# Side-chain replacements in a nanobody against a hemerythrin-like protein

The target is a hemerythrin-like metal-binding domain protein from Noviherbaspirillum. The site is largely helical and includes a short loop, with aliphatic and aromatic residues lying beside a group of charged ones. All structures and binding effects described here come from computation rather than experiment.

Target sequence: MCITLTPDSTTLGIAFMDDAHDALHRKLDQFSALSDDAFASAFEELIENVRAHFAEEEQAMQAIDFAGTSCHRGQHVQALSALHHALQRIREGAIAEGREVIGLFSQWLNFHIGSMDAMLALVMRDVQAEKASCVAA

Starting nanobody sequence: QVQLVESGGGLVQPGGSLRLSCAASGSTSQIAIMGWYRQAPGEQRESVASMYSRGRTYYADSVKGRFTISRDNAKNTVALQMNSLKPEDTAVYYCHALSLGGRTFAYYWGQGTQVTVSS

A model of the two together, with the target as the first chain:
Amino acid sequence: MCITLTPDSTTLGIAFMDDAHDALHRKLDQFSALSDDAFASAFEELIENVRAHFAEEEQAMQAIDFAGTSCHRGQHVQALSALHHALQRIREGAIAEGREVIGLFSQWLNFHIGSMDAMLALVMRDVQAEKASCVAA
Amino acid sequence: QVQLVESGGGLVQPGGSLRLSCAASGSTSQIAIMGWYRQAPGEQRESVASMYSRGRTYYADSVKGRFTISRDNAKNTVALQMNSLKPEDTAVYYCHALSLGGRTFAYYWGQGTQVTVSS
Repeated sequence: MCITLTPDSTTLGIAFMDDAHDALHRKLDQFSALSDDAFASAFEELIENVRAHFAEEEQAMQAIDFAGTSCHRGQHVQALSALHHALQRIREGAIAEGREVIGLFSQWLNFHIGSMDAMLALVMRDVQAEKASCVAA
Repeated sequence: QVQLVESGGGLVQPGGSLRLSCAASGSTSQIAIMGWYRQAPGEQRESVASMYSRGRTYYADSVKGRFTISRDNAKNTVALQMNSLKPEDTAVYYCHALSLGGRTFAYYWGQGTQVTVSS
């Protein structure tokens, strides 16, 4: 069972996460203007950007021995699997499905940032504060 | 977790009709995309028809004009009306859905229902 936090912000205060989330949102916003011919290549690039960002978060979780790793990684695996299936659909000619999936993924991403990523960021900030306190002493 | 249950398969003569139905049940997740795949023996699974938001649809070229997908949002079901059936339509037909809700962003499959078009 996964614990869900109530989201209250998309800016988390962890630079690599905030930067990646901003880049993903900008990428997602571009899809409405893409031609059908350019859609599959852009979607494949999105998947790689998502995968790379998820990998960075998972490294951060490992580095702090994050208690929520299993639930957080589970959402990453599920989302990537769905995006890969959608890419297959796009390559089969179902571009309209791909456009639908972009909107749905954007909704999910906002929830994921405000819940799972927010919890990770909270714990990371606490770990940094403890390290800074120890160094100052 | 979403469960998809197909019904309506069976044996039919060439030129006949069948109506497949798929009901989605389970978690509070929203079912955003629903559709049908089929797989004949020894072949890869292929998309047959899908329904998206605002009634937008996809049909494989091999079924256009013969098959019609429809959705009953009140019952959270999707149906596939298959007319003018041909022996090459013989396959296991799978219901397929994309679910969105909270933690969930995932595609799901039904168990499949056999359609056989034979004299």

Residues are numbered sequentially along each chain, not by an antibody scheme. Each round modifies the working design, meaning the best design up to that point.

## Round 1: p.Phe105His

The p.Phe105His variant shows a large loss of predicted affinity. Binder Phe105, in CDR3, lies against target Ala79, Ala82, Leu83, Leu104, Phe105 and Trp108, and its backbone hydrogen-bonds to target Gln78. With histidine, the nanobody cannot be placed reliably, probably because a polar imidazole suits this hydrophobic patch poorly. The starting design is retained.

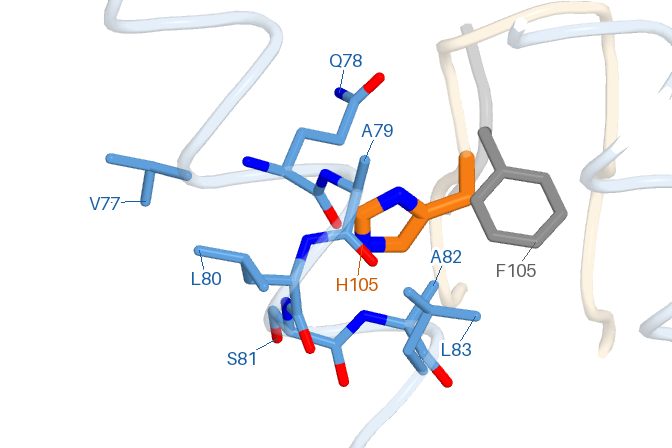
Close-up of p.Phe105His laid onto the earlier pose near target Ala79, Ala82 and Leu83, with the old side chain gray, the new one orange and target residues blue. Throughout, dashed lines are the polar contacts of just the one model drawn; the text goes by what most predictions agree on, which may be fewer bonds.

## Round 2: p.Leu100Val

The modeled complex suggests that p.Leu100Val tightens binding. In CDR3, binder Leu100 touches target Leu104, Gln107 and Trp108, whereas valine reaches only Leu104. Elsewhere, binder Ser47 gains a backbone hydrogen bond to target Glu92. Reduced packing does not itself explain a gain, but the shorter, branched side chain may let the loop settle more comfortably. Val100 enters the working design.

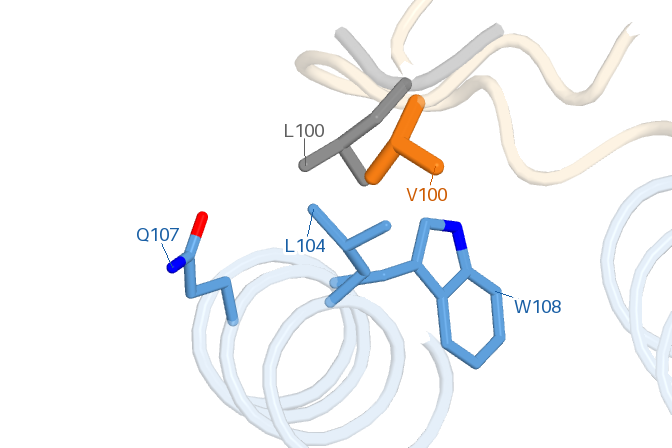
The p.Leu100Val replacement beside target Leu104, Gln107 and Trp108.

## Round 3: p.Phe105Met

The binding prediction for p.Phe105Met is essentially no change. Methionine keeps the backbone bond to target Gln78 and the packing against target Ala82, Phe105 and Trp108, but gives up Ala79, Leu83 and Leu104. Hydrogen bonds also rearrange across the binder's framework and CDR2. A long, flexible, nonpolar chain appears able to stand in for the ring, though without advantage, so phenylalanine stays.

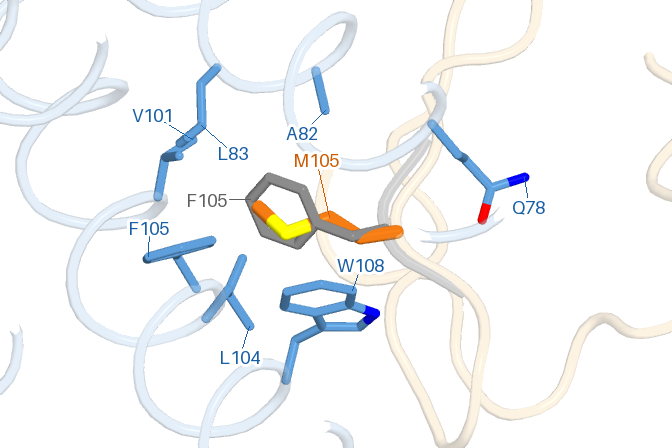
The p.Phe105Met replacement among target Gln78, Ala82, Phe105 and Trp108.

## Round 4: p.Tyr107Arg

If the binder acquires p.Tyr107Arg, the complex is expected to be far less stable. Binder Tyr107, in CDR3, rests on target Ala82, His85, Ala86 and Arg89, and the arginine variant yields no dependable binding geometry. Removing a flat ring while bringing positive charge close to target Arg89 is a plausible cause. Tyrosine is kept.

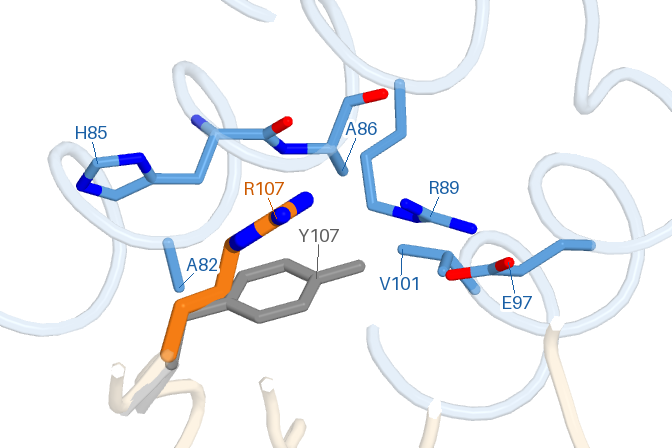
The p.Tyr107Arg variant laid onto the earlier pose, with target Ala82, His85, Ala86 and Arg89.

## Round 5: p.Tyr52Ser, p.Arg56Thr and p.Gly102Pro

Together, p.Tyr52Ser, p.Arg56Thr and p.Gly102Pro raise predicted affinity. In CDR2, Ser52 trades tyrosine's packing against target Ala96, Glu97 and Glu100 for a hydrogen bond to Glu100. Binder Thr56 replaces a salt bridge to that glutamate with a hydrogen bond and also touches target Ala96. In CDR3, Pro102 rests on target Phe111, which glycine only grazed.

Binder Arg54 now meets target Glu100, while binder Ser47, Ser53 and Arg103 lose hydrogen bonds. Small hydroxyl groups may fit well around the carboxylate, and proline may stiffen its loop, but their contributions cannot be separated. All three replacements are carried forward.

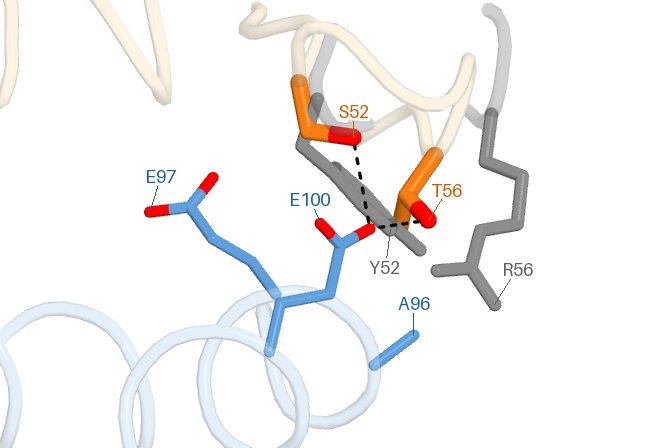
The p.Tyr52Ser and p.Arg56Thr replacements beside target Ala96, Glu97 and Glu100.

## Round 6: p.Tyr58Glu

Modeling suggests that p.Tyr58Glu loosens binding relative to the working design. Binder Tyr58, in CDR2, covers the target loop at Gly93 and Ala94 and hydrogen-bonds to the backbone of target Glu92. Glutamate retains only the Ala94 contact, and binder Tyr37 loses its bonds to target Arg89 and Glu92. The loop seems to prefer a broad ring with a hydroxyl at its tip. Tyr58 remains.

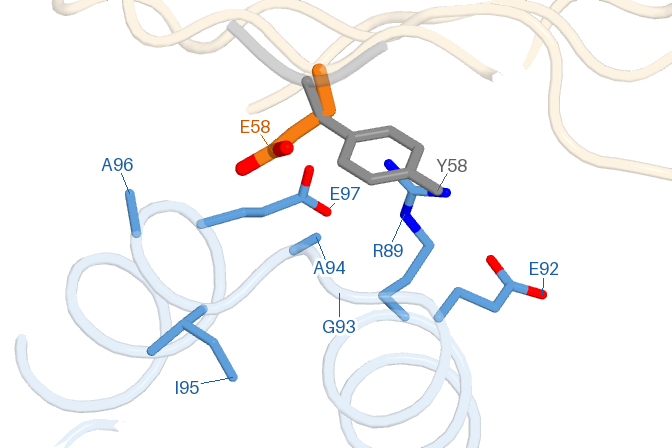
The p.Tyr58Glu replacement against target Glu92, Gly93 and Ala94.

## Round 7: p.Ala106Asp

The computed result for p.Ala106Asp is a large loss of binding. Both side chains at this CDR3 position touch target Gln78, so the contact changes lie elsewhere. Among them, binder Tyr37 parts from target His85 and Glu92, while binder His96 and Tyr107 gain interactions with target Arg89. A larger side chain may nudge the whole nanobody out of position. Alanine is retained.

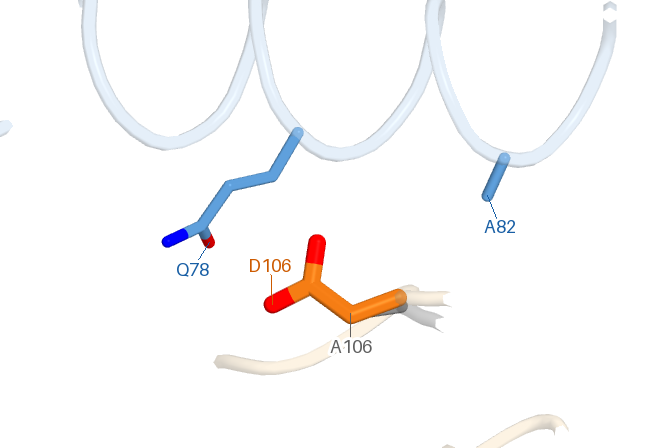
The p.Ala106Asp replacement next to target Gln78 and Ala82.

## Round 8: p.Tyr58Gln

With p.Tyr58Gln, the complex is predicted to be much less stable. Glutamine hydrogen-bonds to the backbone of target Gly93 instead of Glu92 and touches target Ala94 and Ala96. Although binder Arg45 gains a salt bridge to target Glu92, binder Tyr37 loses its hold on target His85, Arg89 and Glu92. Since neutral glutamine also fares badly, the missing tyrosine ring is a likelier common explanation than glutamate's charge. The working design is unchanged.

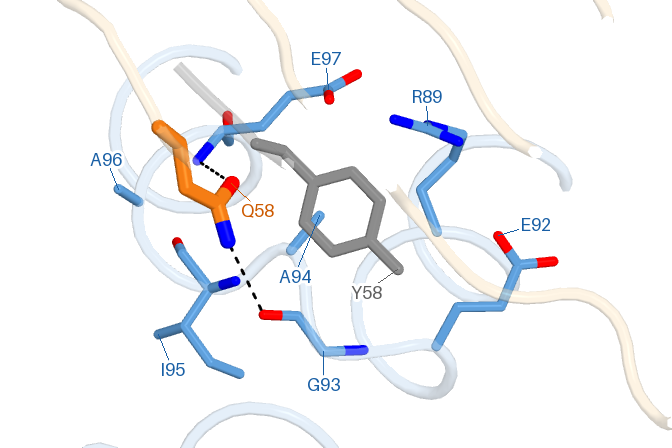
The p.Tyr58Gln replacement near target Glu92, Gly93, Ala94 and Ala96.

## Round 9: p.Ser52Pro and p.Val100Ile

The variant combining p.Ser52Pro and p.Val100Ile has lower predicted affinity. Proline cannot supply serine's hydrogen bond to target Glu100 and scarcely reaches the surface, while isoleucine meets target Leu104 as valine does. Binder Ser53 takes up bonding to Glu100, but binder Tyr37 loses its bonds to target Arg89 and Glu92. The missing hydroxyl may matter, although neither replacement is tested alone. Neither is adopted.

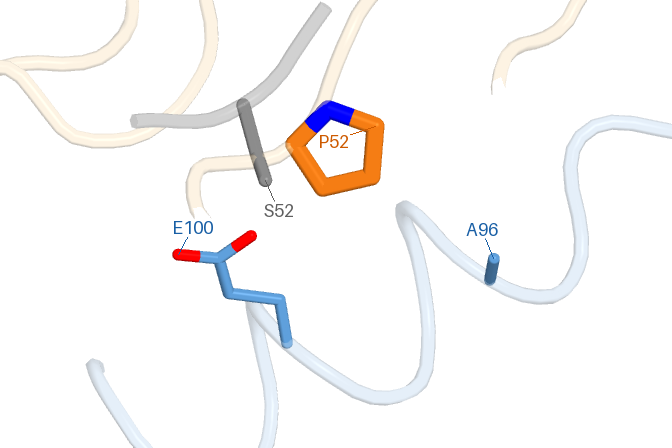
The p.Ser52Pro replacement beside target Ala96 and Glu100.

## Round 10: p.Ser50His

The modeled complex indicates that p.Ser50His greatly weakens binding. Binder Ser50, in CDR2, hydrogen-bonds to target Arg89 and Glu97, whereas histidine merely leans on Glu97. Binder Tyr37 and His96 also lose interactions with Arg89. The ring is probably too bulky for this polar network, and serine stays.

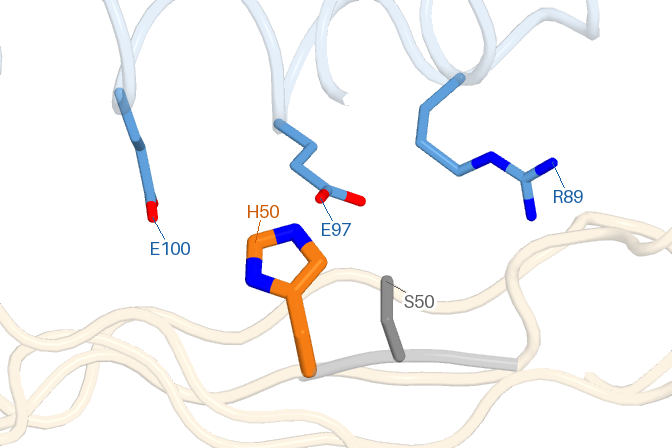
The p.Ser50His replacement with target Arg89, Glu97 and Glu100.

## Round 11: p.Ala106His

The prediction for p.Ala106His is a large drop in binding. Histidine preserves alanine's contact with target Gln78, but binder Tyr37 loses its bond to target Glu92, and binder Arg54 leaves target Glu100. These modest changes hardly explain the size of the effect. Taken with the aspartate result, it suggests little tolerance for larger or more polar residues, and Ala106 is kept.

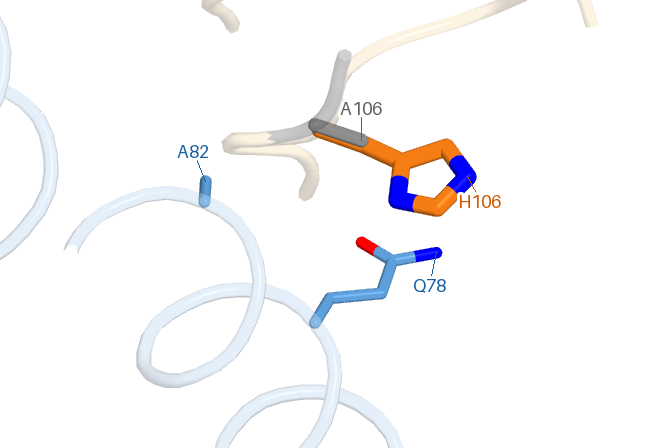
The p.Ala106His replacement next to target Gln78 and Ala82.

## Round 12: p.Ile33Leu, p.Pro102Lys and p.Ala106His

Should the binder acquire p.Ile33Leu, p.Pro102Lys and p.Ala106His, the complex is expected to be far less stable. In CDR1, Leu33 keeps isoleucine's contact with target Glu97 and adds target Leu104. Binder Lys102 and His106 still meet target Phe111 and Gln78, respectively, while binder Ser50 loses its bond to target Arg89. Because p.Ala106His is strongly unfavorable alone, it could account for the result, leaving the other two unresolved. None is carried forward.

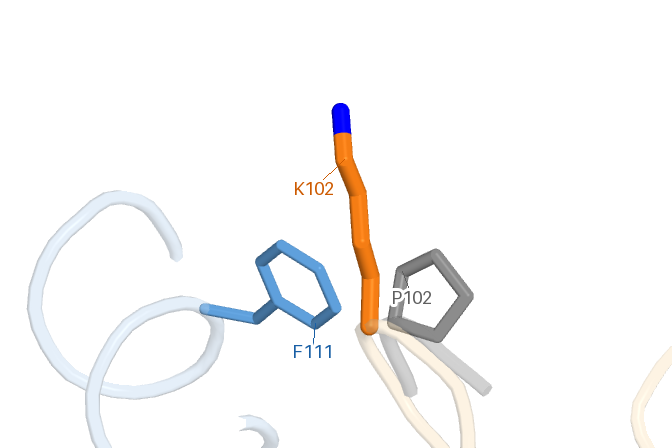
The p.Pro102Lys replacement beside target Phe111.

## Round 13: p.Phe105Leu

The p.Phe105Leu variant loses predicted affinity. Leucine keeps the backbone bond to target Gln78 and contacts target Ala79, Ala82, Phe105 and Trp108, but no longer reaches Leu83 or Leu104. Methionine also lacks those last contacts without penalty, albeit in an earlier working design, so their loss is an incomplete explanation. Branched leucine may adapt less readily to the patch. Phenylalanine remains.

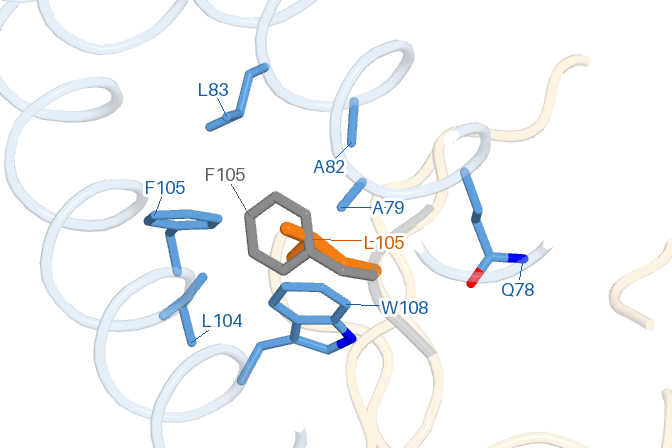
The p.Phe105Leu replacement among target Ala79, Ala82, Leu83, Leu104, Phe105 and Trp108.

## Round 14: p.Ser50Gln, p.Arg54Trp and p.Phe105Asn

Modeling suggests that p.Ser50Gln, p.Arg54Trp and p.Phe105Asn together loosen binding severely. In the working design, Ser50 bonds to target Arg89 and Glu97, Arg54 in CDR2 lies against target Glu100, and binder Phe105 fills the hydrophobic patch. No credible arrangement emerges for the variant, so its contacts are unknown. Polar asparagine in the patch recalls round 1, but any of the three could contribute, and all are discarded.

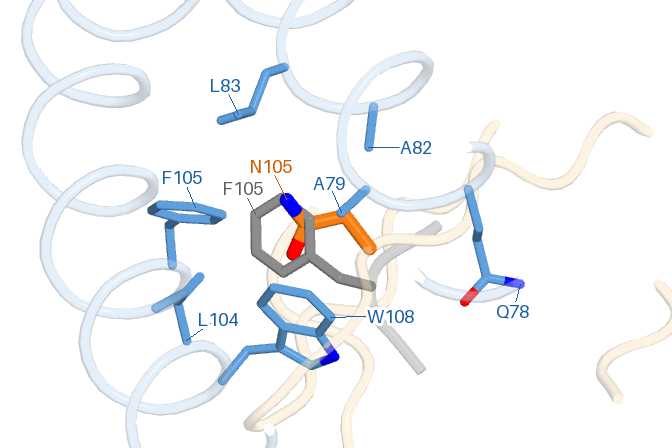
The p.Phe105Asn replacement laid onto the earlier pose, with target Ala82, Leu83, Leu104, Phe105 and Trp108.

## Round 15: p.Arg54Tyr, p.Thr56Tyr and p.Pro102Phe

The computed outcome for p.Arg54Tyr, p.Thr56Tyr and p.Pro102Phe is a large loss of binding. Before the change, binder Arg54 and Thr56 engage target Glu100, Thr56 also touches target Ala96, and binder Pro102 meets target Phe111. The variant's position on the target is uncertain. Aromatic rings may crowd the glutamate, or losing proline may alter CDR3. The working design stands.

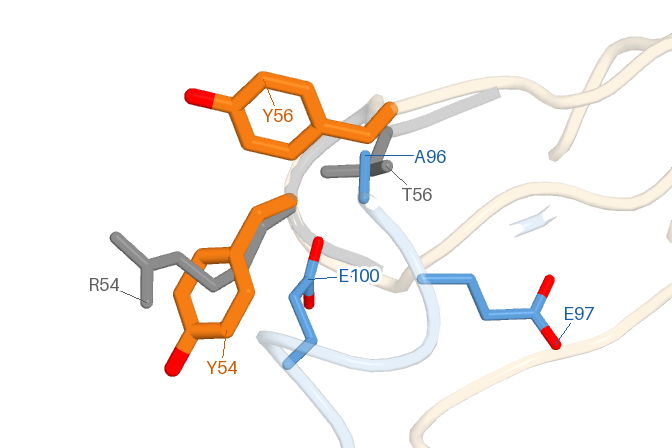
The p.Thr56Tyr and p.Arg54Tyr replacements laid onto the earlier pose, near target Ala96, Glu97 and Glu100.

## Round 16: p.Arg54Ser and p.Arg103Ser

With p.Arg54Ser and p.Arg103Ser, the complex is predicted to be more stable. Binder Ser54 hydrogen-bonds to target Glu100, where arginine only packed. In CDR3, Ser103 just brushes target Gln75, Gln78 and Trp108, much as arginine does. The new bond is a plausible source of the gain, though the pair is only tested together. Both replacements are adopted.

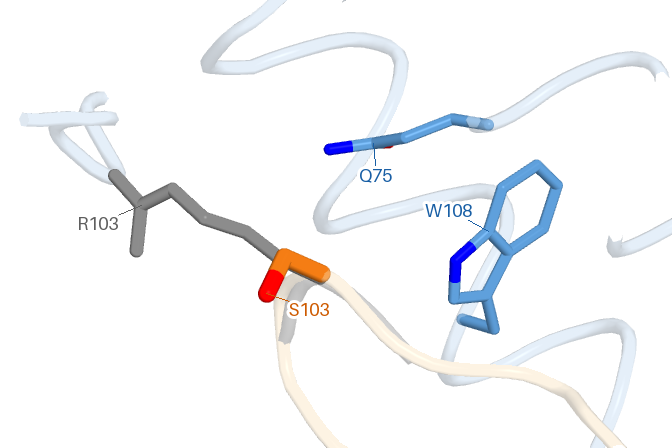
The p.Arg103Ser replacement near target Gln75 and Trp108.

## The final design

The best design carries p.Tyr52Ser, p.Arg54Ser, p.Arg56Thr, p.Leu100Val, p.Gly102Pro and p.Arg103Ser. Its predicted binding is far better than that of the starting nanobody, and its interface is modeled with confidence.

Final nanobody sequence: QVQLVESGGGLVQPGGSLRLSCAASGSTSQIAIMGWYRQAPGEQRESVASMSSSGTTYYADSVKGRFTISRDNAKNTVALQMNSLKPEDTAVYYCHALSVGPSTFAYYWGQGTQVTVSS

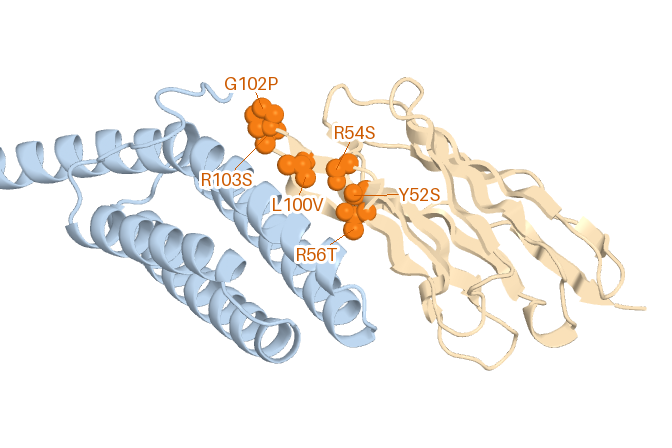
The whole final complex, with the target pale blue, the binder pale orange and side chains that differ from the start as orange spheres.

## What the predictions favor

At the target's hydrophobic patch, the predictions favor a large nonpolar side chain at binder position 105. Phenylalanine serves well, methionine is comparable where tested, leucine is poorer and histidine is much poorer. Around it, the binder does best with compact valine at 100, small alanine at 106 and tyrosine at 107. Proline at 102, against target Phe111, and serine at 103 each belong to a favorable combination.

On the charged part of the site, the predictions favor small hydroxyl side chains in CDR2. Binder Ser50 bridges target Arg89 and Glu97, while binder Ser52, Ser54 and Thr56 surround target Glu100, although support for these three comes from combined replacements. Binder Tyr58 covers the target loop. Framework Tyr37 is never replaced, but its bonds to target Arg89 or Glu92 disappear in several poorer variants and seem worth preserving.

The binder changes to avoid, according to these models, are polar residues at 105, larger polar residues at 106, arginine at 107, bulk at 50 and loss of the aromatic ring at 58.